# Mutating an antibody Fv against a Nonlabens STAS/SEC14 protein

The target is a STAS/SEC14 domain-containing protein from Nonlabens.

Target sequence: MRPIKYIELGYAEIFIFQDYLINQIKDGVTVSMEHVHVLRDIIEENFGDRDLVYISNRVGSYSVDPLVYPQVTLIDNLLGMAIITDNVLHEKSVQFEQLFYKRELKVFKTFEDSIAWAAGLVRKAKEAARLE

Starting Fv, numbered sequentially along each chain: VH: DVQLQESGPSLVKPSQTLSLTCSVTGDSIKVPYFSWIRKFPGNRLEYMGYVDIQGNTKYNPSLKSRISITRDTSKNQYYLDLNSVTTEDTATYYCANLLDDYWGQGTLVTVSA VL: DIVLTQSPATLSVTPGNSVSLSCRASQSIRKLLHWYQQKSHESPRLLIKAASRLESGIPSRFSGSGSGTDFTLSINSVETEDFGMYFCQQSYTSNYTFGGGTKLEIK

Backbone model:
């Protein structure tokens, strides 16, 4: 599957698709408010107000400032977060993150499963909007 | 639910350290950070800073190095220390999480000779 | 620091009439502007998150709009329980700041 756009940020790589983006954050990064503002810009430029899912491919070891989670939650058209990892330690740390991230969050071992889940979220949001 | 309660002295002398405690009860594991806010006479609000669940802090630059926000996870308590106070530090002090809308009831601290 | 300027400082209104409160930011903060109500002897209460997101339990007569630097809180058909102080607050930077407040009082 080829992305519509590839964005190199130095601290991360972002792959843009129609209804989701995949973000790969490099080793040793601490994700902060400034990184969220860059993400907001990328989402606005490539999706506008269209609904999307954020897919985190956790290939590196990085940390997240806890202040980030409410900031990501304020991105209205970001329906949820998928996390791709096959590392058992990462799976345990995601349980902790689920307490702070107030929208849909789910862990997967494969891109295929995460993409199928993302498509389901987007479809559910479209159905909810039509019924109003 | 999460409940917050401020405690500490209501009167502090100039040049002393103002020390307050925020006691947290309820389902606080879901709250990633706690902040201190103060309201001056005349209804001006000032964000003082926060401490997160990892112990990291961020402070309002206007308070420079006078401020310290710390935590004791075993007691589920958060602390404010403000050094070298003056009468201009007289305010009602709140512990809070702004975006999750958790606030203590506030405690008035008067700085007076 | 991001300065938030609220106007007017005081707004007198007869219940049943509608009002708008202004908050202007010294730089663009996108939609990261939040509105709080504080009544006498109470703690602040969040009304609106992210410029326009009405919080659960807040009456639908409250609404918010704006983006960038100019923001408005609107109250349609003001009720007596609505008077008190209203503050805007930005979360664009980790050094949060508040506006100076607008006092809403009964005419």

All structures and effects on binding described here are computed, and none has been tested experimentally.

## Step 1: Heavy-chain N to Q at position 56

Does this mutation enhance binding to the target?

Prediction: No, binding is essentially unaltered. Neither amide side chain makes a lasting target contact from this CDR-H2 position. The starting design remains the parent, the best design so far.

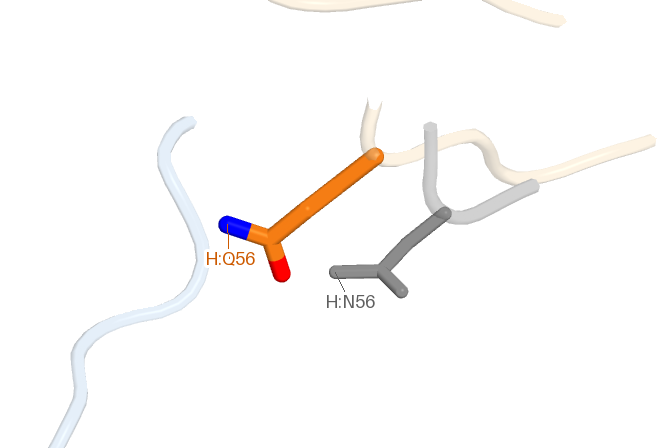
Heavy-chain N to Q at position 56, old side chain gray and new orange, with no target residue (blue in close-ups) near enough to draw. In every panel, a dashed line is a polar contact in that particular model; the description keeps to bonds found in a majority of the models.

## Step 2: Light-chain S to T at position 94

Does this variant bind more tightly than the parent?

Prediction: Yes, more tightly, and it becomes the parent. In CDR-L3, S94 only grazes target M33 and L67, whereas T94 rests against L67, probably helped by its extra methyl group. Heavy-chain contacts also shift: Y33 gains target F100, for example, while I53 loses it.

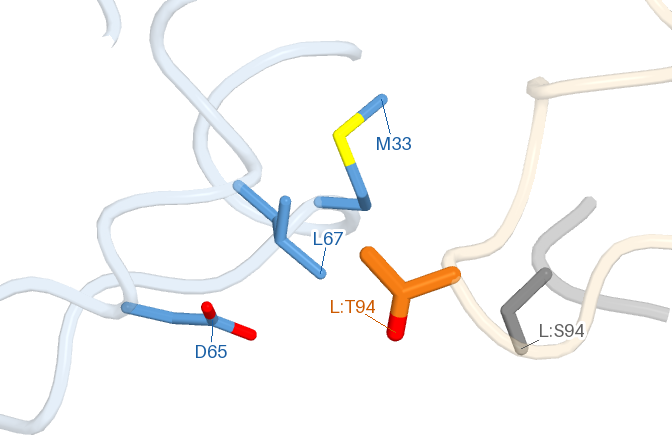
Light-chain S to T at position 94, with target M33, D65 and L67.

## Step 3: Heavy-chain N to Q at position 56

With light-chain T94 in place, does this mutation strengthen or weaken the complex?

Prediction: It weakens it. Position 56 still has no stable target contact, so nothing local explains the result. Elsewhere, heavy-chain D52 loses target F96 and light-chain A50 loses target L74, suggesting an indirect effect.

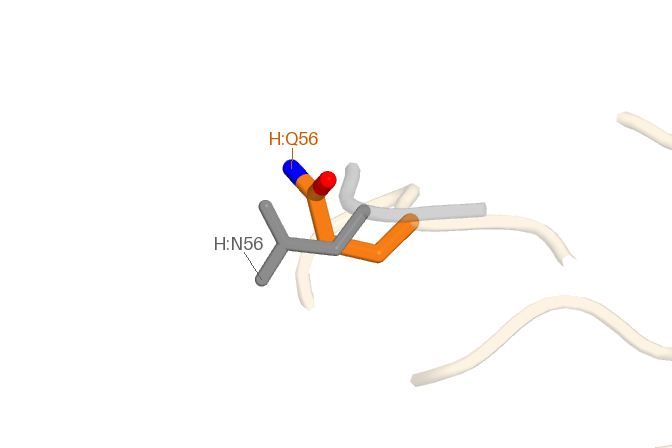
Heavy-chain N to Q at position 56, with no target residue near enough to draw.

## Step 4: Heavy-chain Y to Q at position 33 and Q to K at 54; light-chain K to L at 49

After these mutations, does the Fv bind more or less avidly?

Prediction: Less avidly, it seems. Heavy-chain Q33 keeps target L67 but loses F100, while K54 trades target F96 for P66 and a hydrogen bond to the V64 backbone. Light-chain position 49 touches target L74 either way. Polar glutamine may suit the hydrophobic patch poorly, but no mutation is tested alone.

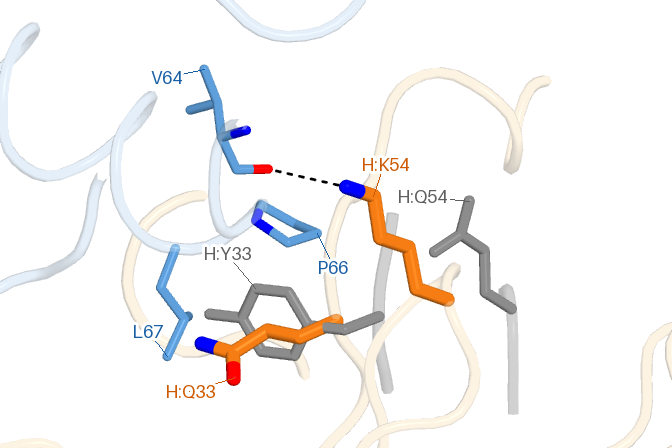
Heavy-chain Q to K at position 54 and Y to Q at 33, the old binder overlaid on the new pose, with target V64, P66 and L67.

## Step 5: Heavy-chain L to V at position 99; light-chain L to F at 32 and T to F at 94

Does this variant retain, exceed or fall short of the parent's binding?

Prediction: It falls far short. Heavy-chain V99 keeps target P70 but loses K102. Light-chain F32 adds target H37, R40 and Q71 to the existing L74 contact, while F94 gives up target L67. The rings may be too bulky for these sites, although the three effects cannot be separated.

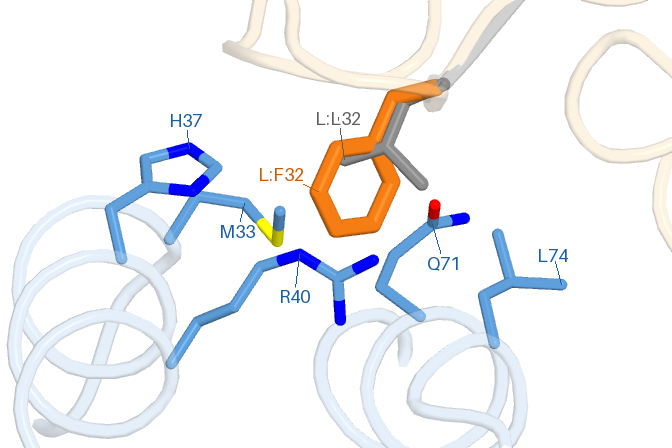
Light-chain L to F at position 32, with target M33, H37, R40, Q71 and L74.

## Step 6: Heavy-chain P to I at position 32; light-chain R to L at 53 and S to P at 91

Is binding enhanced in this variant?

Prediction: No, it is greatly diminished. Heavy-chain I32 keeps proline's contacts with target L99 and F100. Light-chain L53 lies against target D76 but loses arginine's salt bridge to it and hydrogen bond to the L74 backbone. Light-chain P91 bonds to target Q71 only through its backbone. The lost polar interactions plausibly contribute.

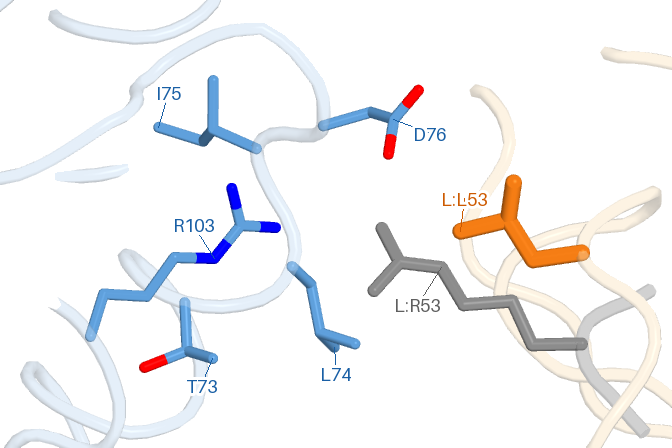
Light-chain R to L at position 53, with target T73, L74, I75, D76 and R103.

## Step 7: Heavy-chain Y to I at position 33; light-chain R to Y at 30 and L to D at 32

Does this variant hold the target more tightly than the parent does?

Prediction: Yes, more tightly, and all three mutations carry forward. Heavy-chain I33 keeps target L67 and F100 and adds P66. Light-chain Y30 stays against target R40, exchanging a salt bridge with D41 for packing and a hydrogen bond with E44. Light-chain D32 replaces contact with target L74 by a salt bridge to R40 and a hydrogen bond to Q71. Removing a positive charge and adding a negative one near target R40 may help, though no single mutation can take the credit.

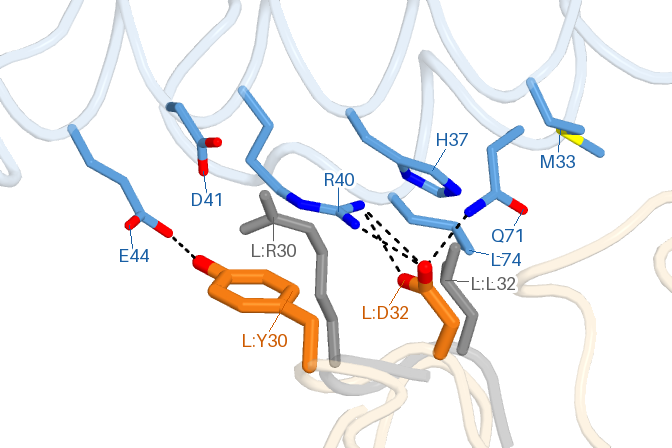
Light-chain L to D at position 32 and R to Y at 30, with target residues including R40, D41, E44, Q71 and L74.

## Step 8: Light-chain Y to W at position 30

Does tryptophan here strengthen or weaken the complex?

Prediction: It does neither, and the parent keeps Y30. The larger ring still lies against target R40 but no longer engages E44, which suggests that the E44 contacts are dispensable.

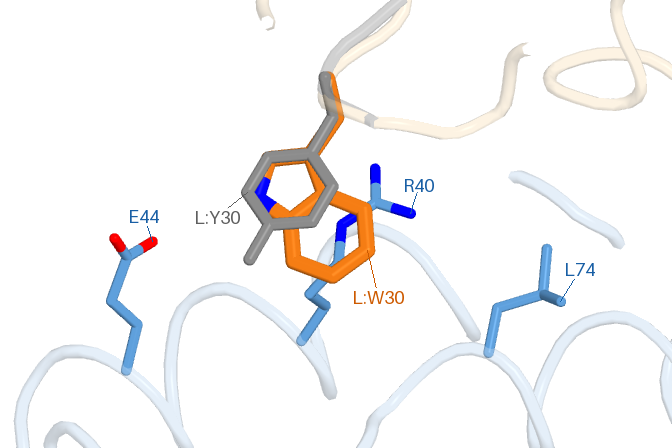
Light-chain Y to W at position 30, with target R40, E44 and L74.

## Step 9: Light-chain Y to K at position 92

With lysine here, does the Fv bind more or less avidly?

Prediction: Less avidly, it appears. Both residues touch target H37 and hydrogen-bond to it through their backbone, so the direct contacts offer no explanation. Light-chain Y30 loses target E44, but that loss is tolerated in step 8. A positive charge near target R40 is one possible cause.

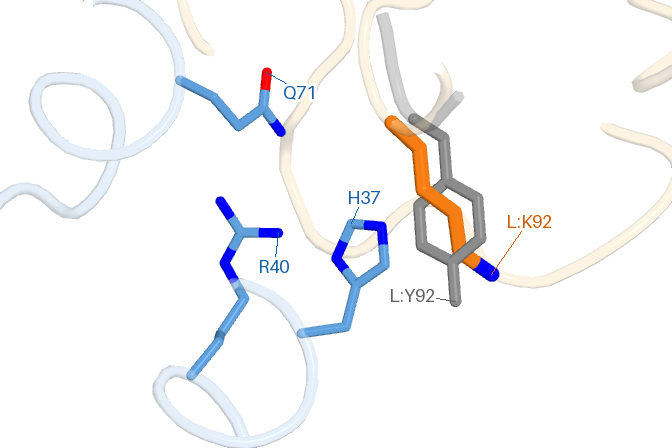
Light-chain Y to K at position 92, with target H37, R40 and Q71.

## Step 10: Heavy-chain D to E at position 100; light-chain Y to D at 30 and S to W at 91

Does this variant match, exceed or fall short of the parent's binding?

Prediction: It falls short by a wide margin. Heavy-chain E100 loses a faint contact with target K102. Light-chain D30 gives up target E44 and forms a salt bridge with R40, while W91 presses against target P70 and Q71. Heavy-chain I29, K30 and P32 all lose contacts. Tryptophan in place of a small serine may shift the Fv, but its effect is not isolated.

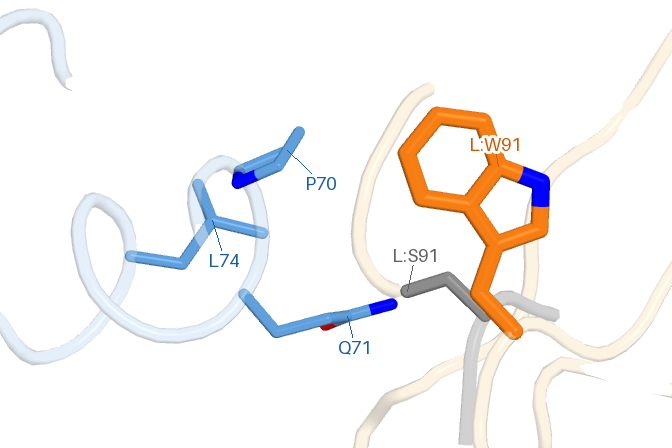
Light-chain S to W at position 91, with target P70, Q71 and L74.

## Step 11: Light-chain Y to S at position 30

Is binding enhanced by serine here?

Prediction: No, it is essentially unaltered, and Y30 stays. A hydrogen bond to target R40 replaces tyrosine's contacts with R40 and E44. This position apparently does not need an aromatic ring.

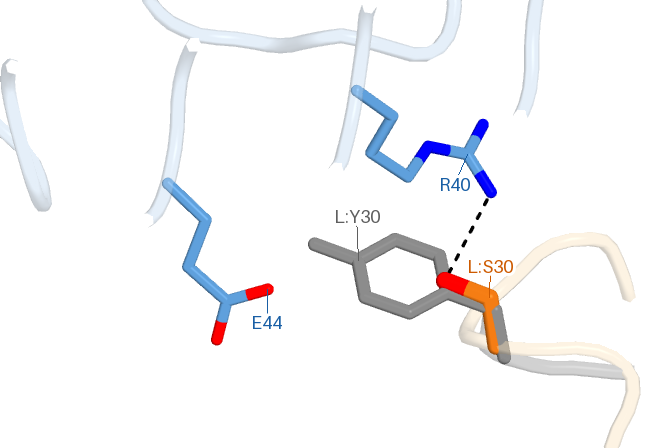
Light-chain Y to S at position 30, with target R40 and E44.

## Step 12: Heavy-chain D to T at position 100

Does the threonine variant bind more tightly than the parent?

Prediction: No, binding is weaker. In CDR-H3, D100 only brushes target K102, and T100 has no persistent partner. Heavy-chain K30 also loses its bond to target K102, and I53 its contact with target F100. Aspartate may supply a longer-range attraction to the lysine or help shape the loop.

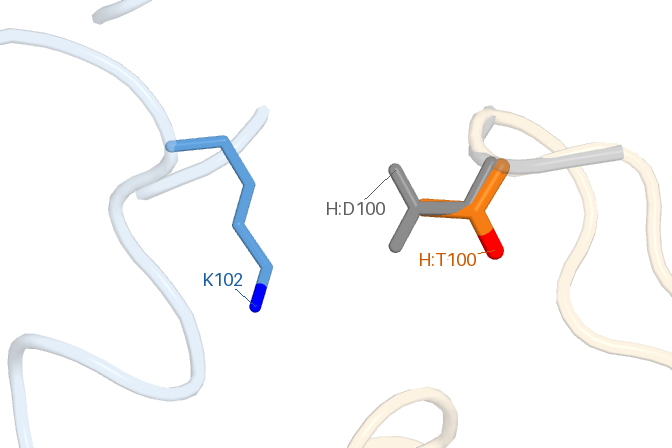
Heavy-chain D to T at position 100, with target K102.

## Step 13: Heavy-chain Y to F at position 50

Does removing this hydroxyl strengthen or weaken the complex?

Prediction: It does neither, so Y50 remains. Phenylalanine loses the hydrogen bond to target D65 but still covers P66 and L67. That bond seems to contribute little.

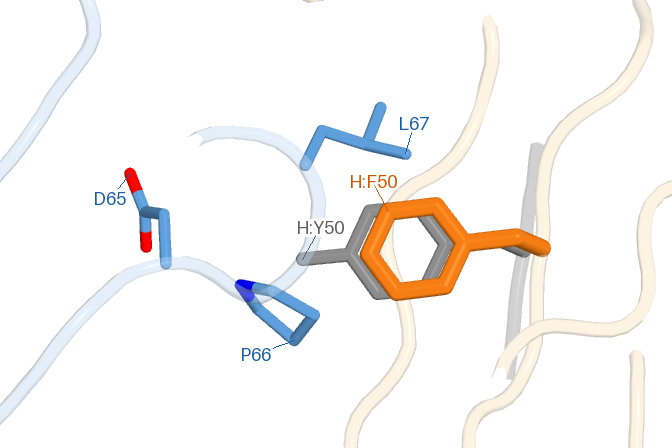
Heavy-chain Y to F at position 50, with target D65, P66 and L67.

## Step 14: Heavy-chain K to R at position 30

After this mutation, does the Fv bind more or less avidly?

Prediction: Apparently neither, and the parent is unchanged. Both residues hydrogen-bond to target K102 through their own backbone, which probably explains why swapping these side chains matters little.

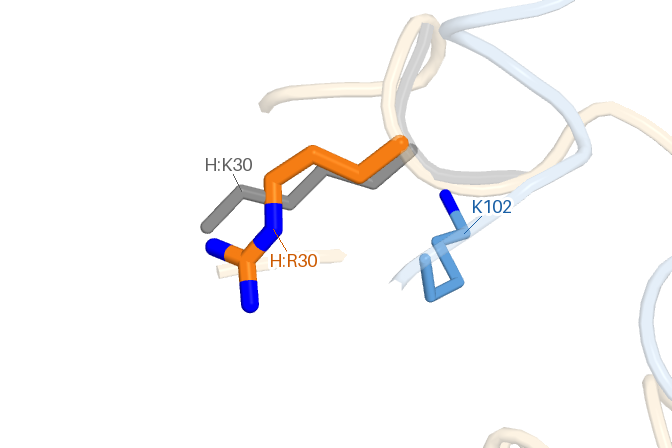
Heavy-chain K to R at position 30, with target K102.

## Step 15: Heavy-chain I to Q at position 33, D to L at 52 and Q to L at 54

Does this variant retain, surpass or fall short of the parent's binding?

Prediction: It falls short. Heavy-chain Q33 loses target P66 and F100 and scarcely reaches L67. In CDR-H2, L52 keeps target P66 and trades F100 for L67, while L54 preserves the contact with target F96. As in step 4, glutamine at 33 is a plausible but unproven cause.

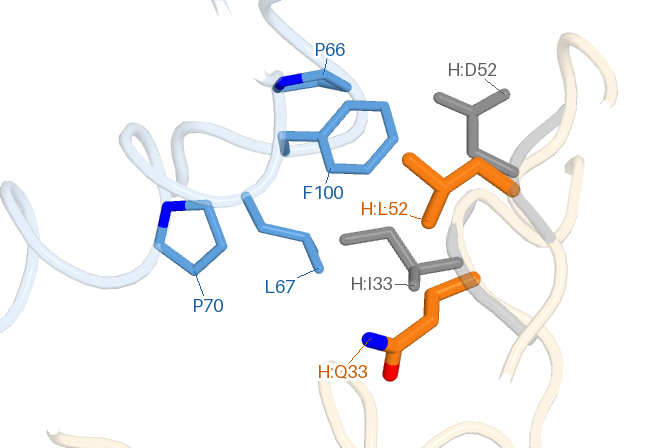
Heavy-chain D to L at position 52 and I to Q at 33, with target P66, L67, P70 and F100.

## Step 16: Light-chain D to Y at position 32

Does tyrosine here enhance binding?

Prediction: No, binding is sharply diminished. Tyrosine contacts target H37, Q71 and L74 and hydrogen-bonds to the Q71 backbone, but the salt bridge to R40 disappears. This single mutation suggests that the site prefers a small acid to a large ring, consistent with step 5.

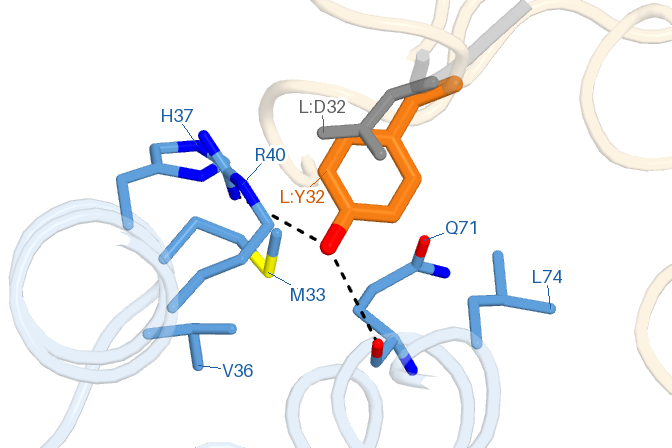
Light-chain D to Y at position 32, with target residues including H37, R40, Q71 and L74.

## Step 17: Heavy-chain P to A at position 32

Does the alanine variant bind more tightly than the parent?

Prediction: No, it binds more weakly. Alanine still touches target L99 and F100, but neighboring heavy-chain I29, K30 and I33 lose their contacts with target L99, K102 and P66, respectively. Proline's rigidity may hold CDR-H1 in position.

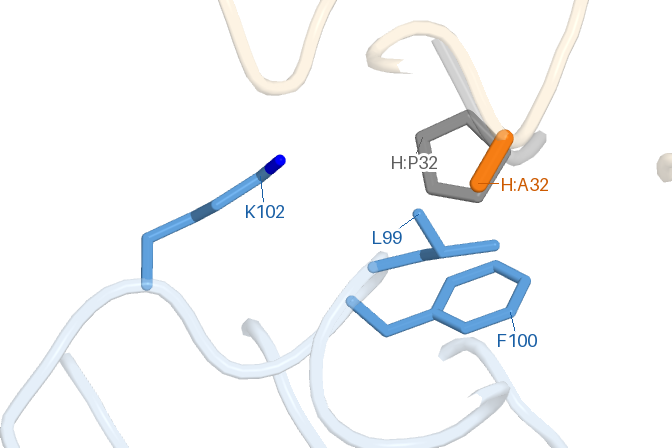
Heavy-chain P to A at position 32, with target L99, F100 and K102.

## The resulting design

The best design comes from step 7. It carries heavy-chain Y to I at position 33, with light-chain R to Y at 30, L to D at 32 and S to T at 94. It is predicted to bind far better than the starting Fv, and its interface is modeled with confidence.

Final sequence: VH: DVQLQESGPSLVKPSQTLSLTCSVTGDSIKVPIFSWIRKFPGNRLEYMGYVDIQGNTKYNPSLKSRISITRDTSKNQYYLDLNSVTTEDTATYYCANLLDDYWGQGTLVTVSA VL: DIVLTQSPATLSVTPGNSVSLSCRASQSIYKDLHWYQQKSHESPRLLIKAASRLESGIPSRFSGSGSGTDFTLSINSVETEDFGMYFCQQSYTTNYTFGGGTKLEIK

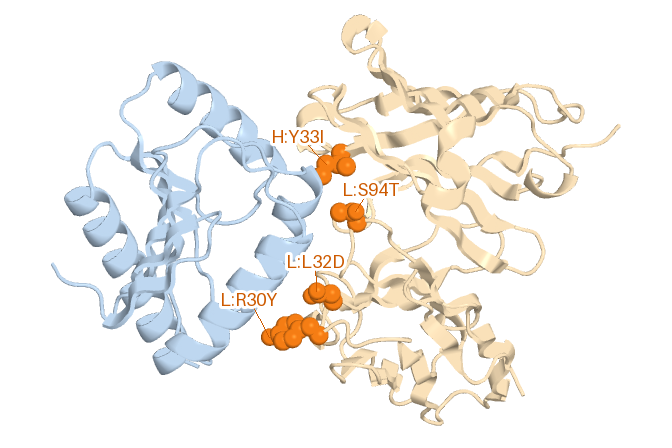
The final complex, with the target pale blue, the binder pale orange and side chains that differ from the start as orange spheres.

## What this target wants from a binder

The predictions favor hydrophobic cover over target P66, L67, L99 and F100. This comes from heavy-chain P32, I33, I53 and an aromatic ring at 50, together with light-chain T94 and Y96.

They also favor matching charges and hydrogen bonds around that patch. The best-supported choice is light-chain D32, facing target R40 and Q71. Light-chain S91 with target Q71, light-chain R53 with target D76 and heavy-chain K58 with target D65 also appear in the model, though none is tested alone. Light-chain Y92 and heavy-chain D100 look worth keeping, whereas light-chain position 30 accepts Y, W or S, and heavy-chain position 30 accepts K or R.

The predictions disfavor tyrosine at light-chain 32, lysine at light-chain 92, alanine at heavy-chain 32, threonine at heavy-chain 100 and, alongside light-chain T94, glutamine at heavy-chain 56. Combined mutations argue more tentatively against glutamine at heavy-chain 33, phenylalanine at light-chain 32 or 94, and proline or tryptophan at light-chain 91. Larger side chains can touch more of this target while predicted binding falls, so fit and charge appear to be better guides than added contact.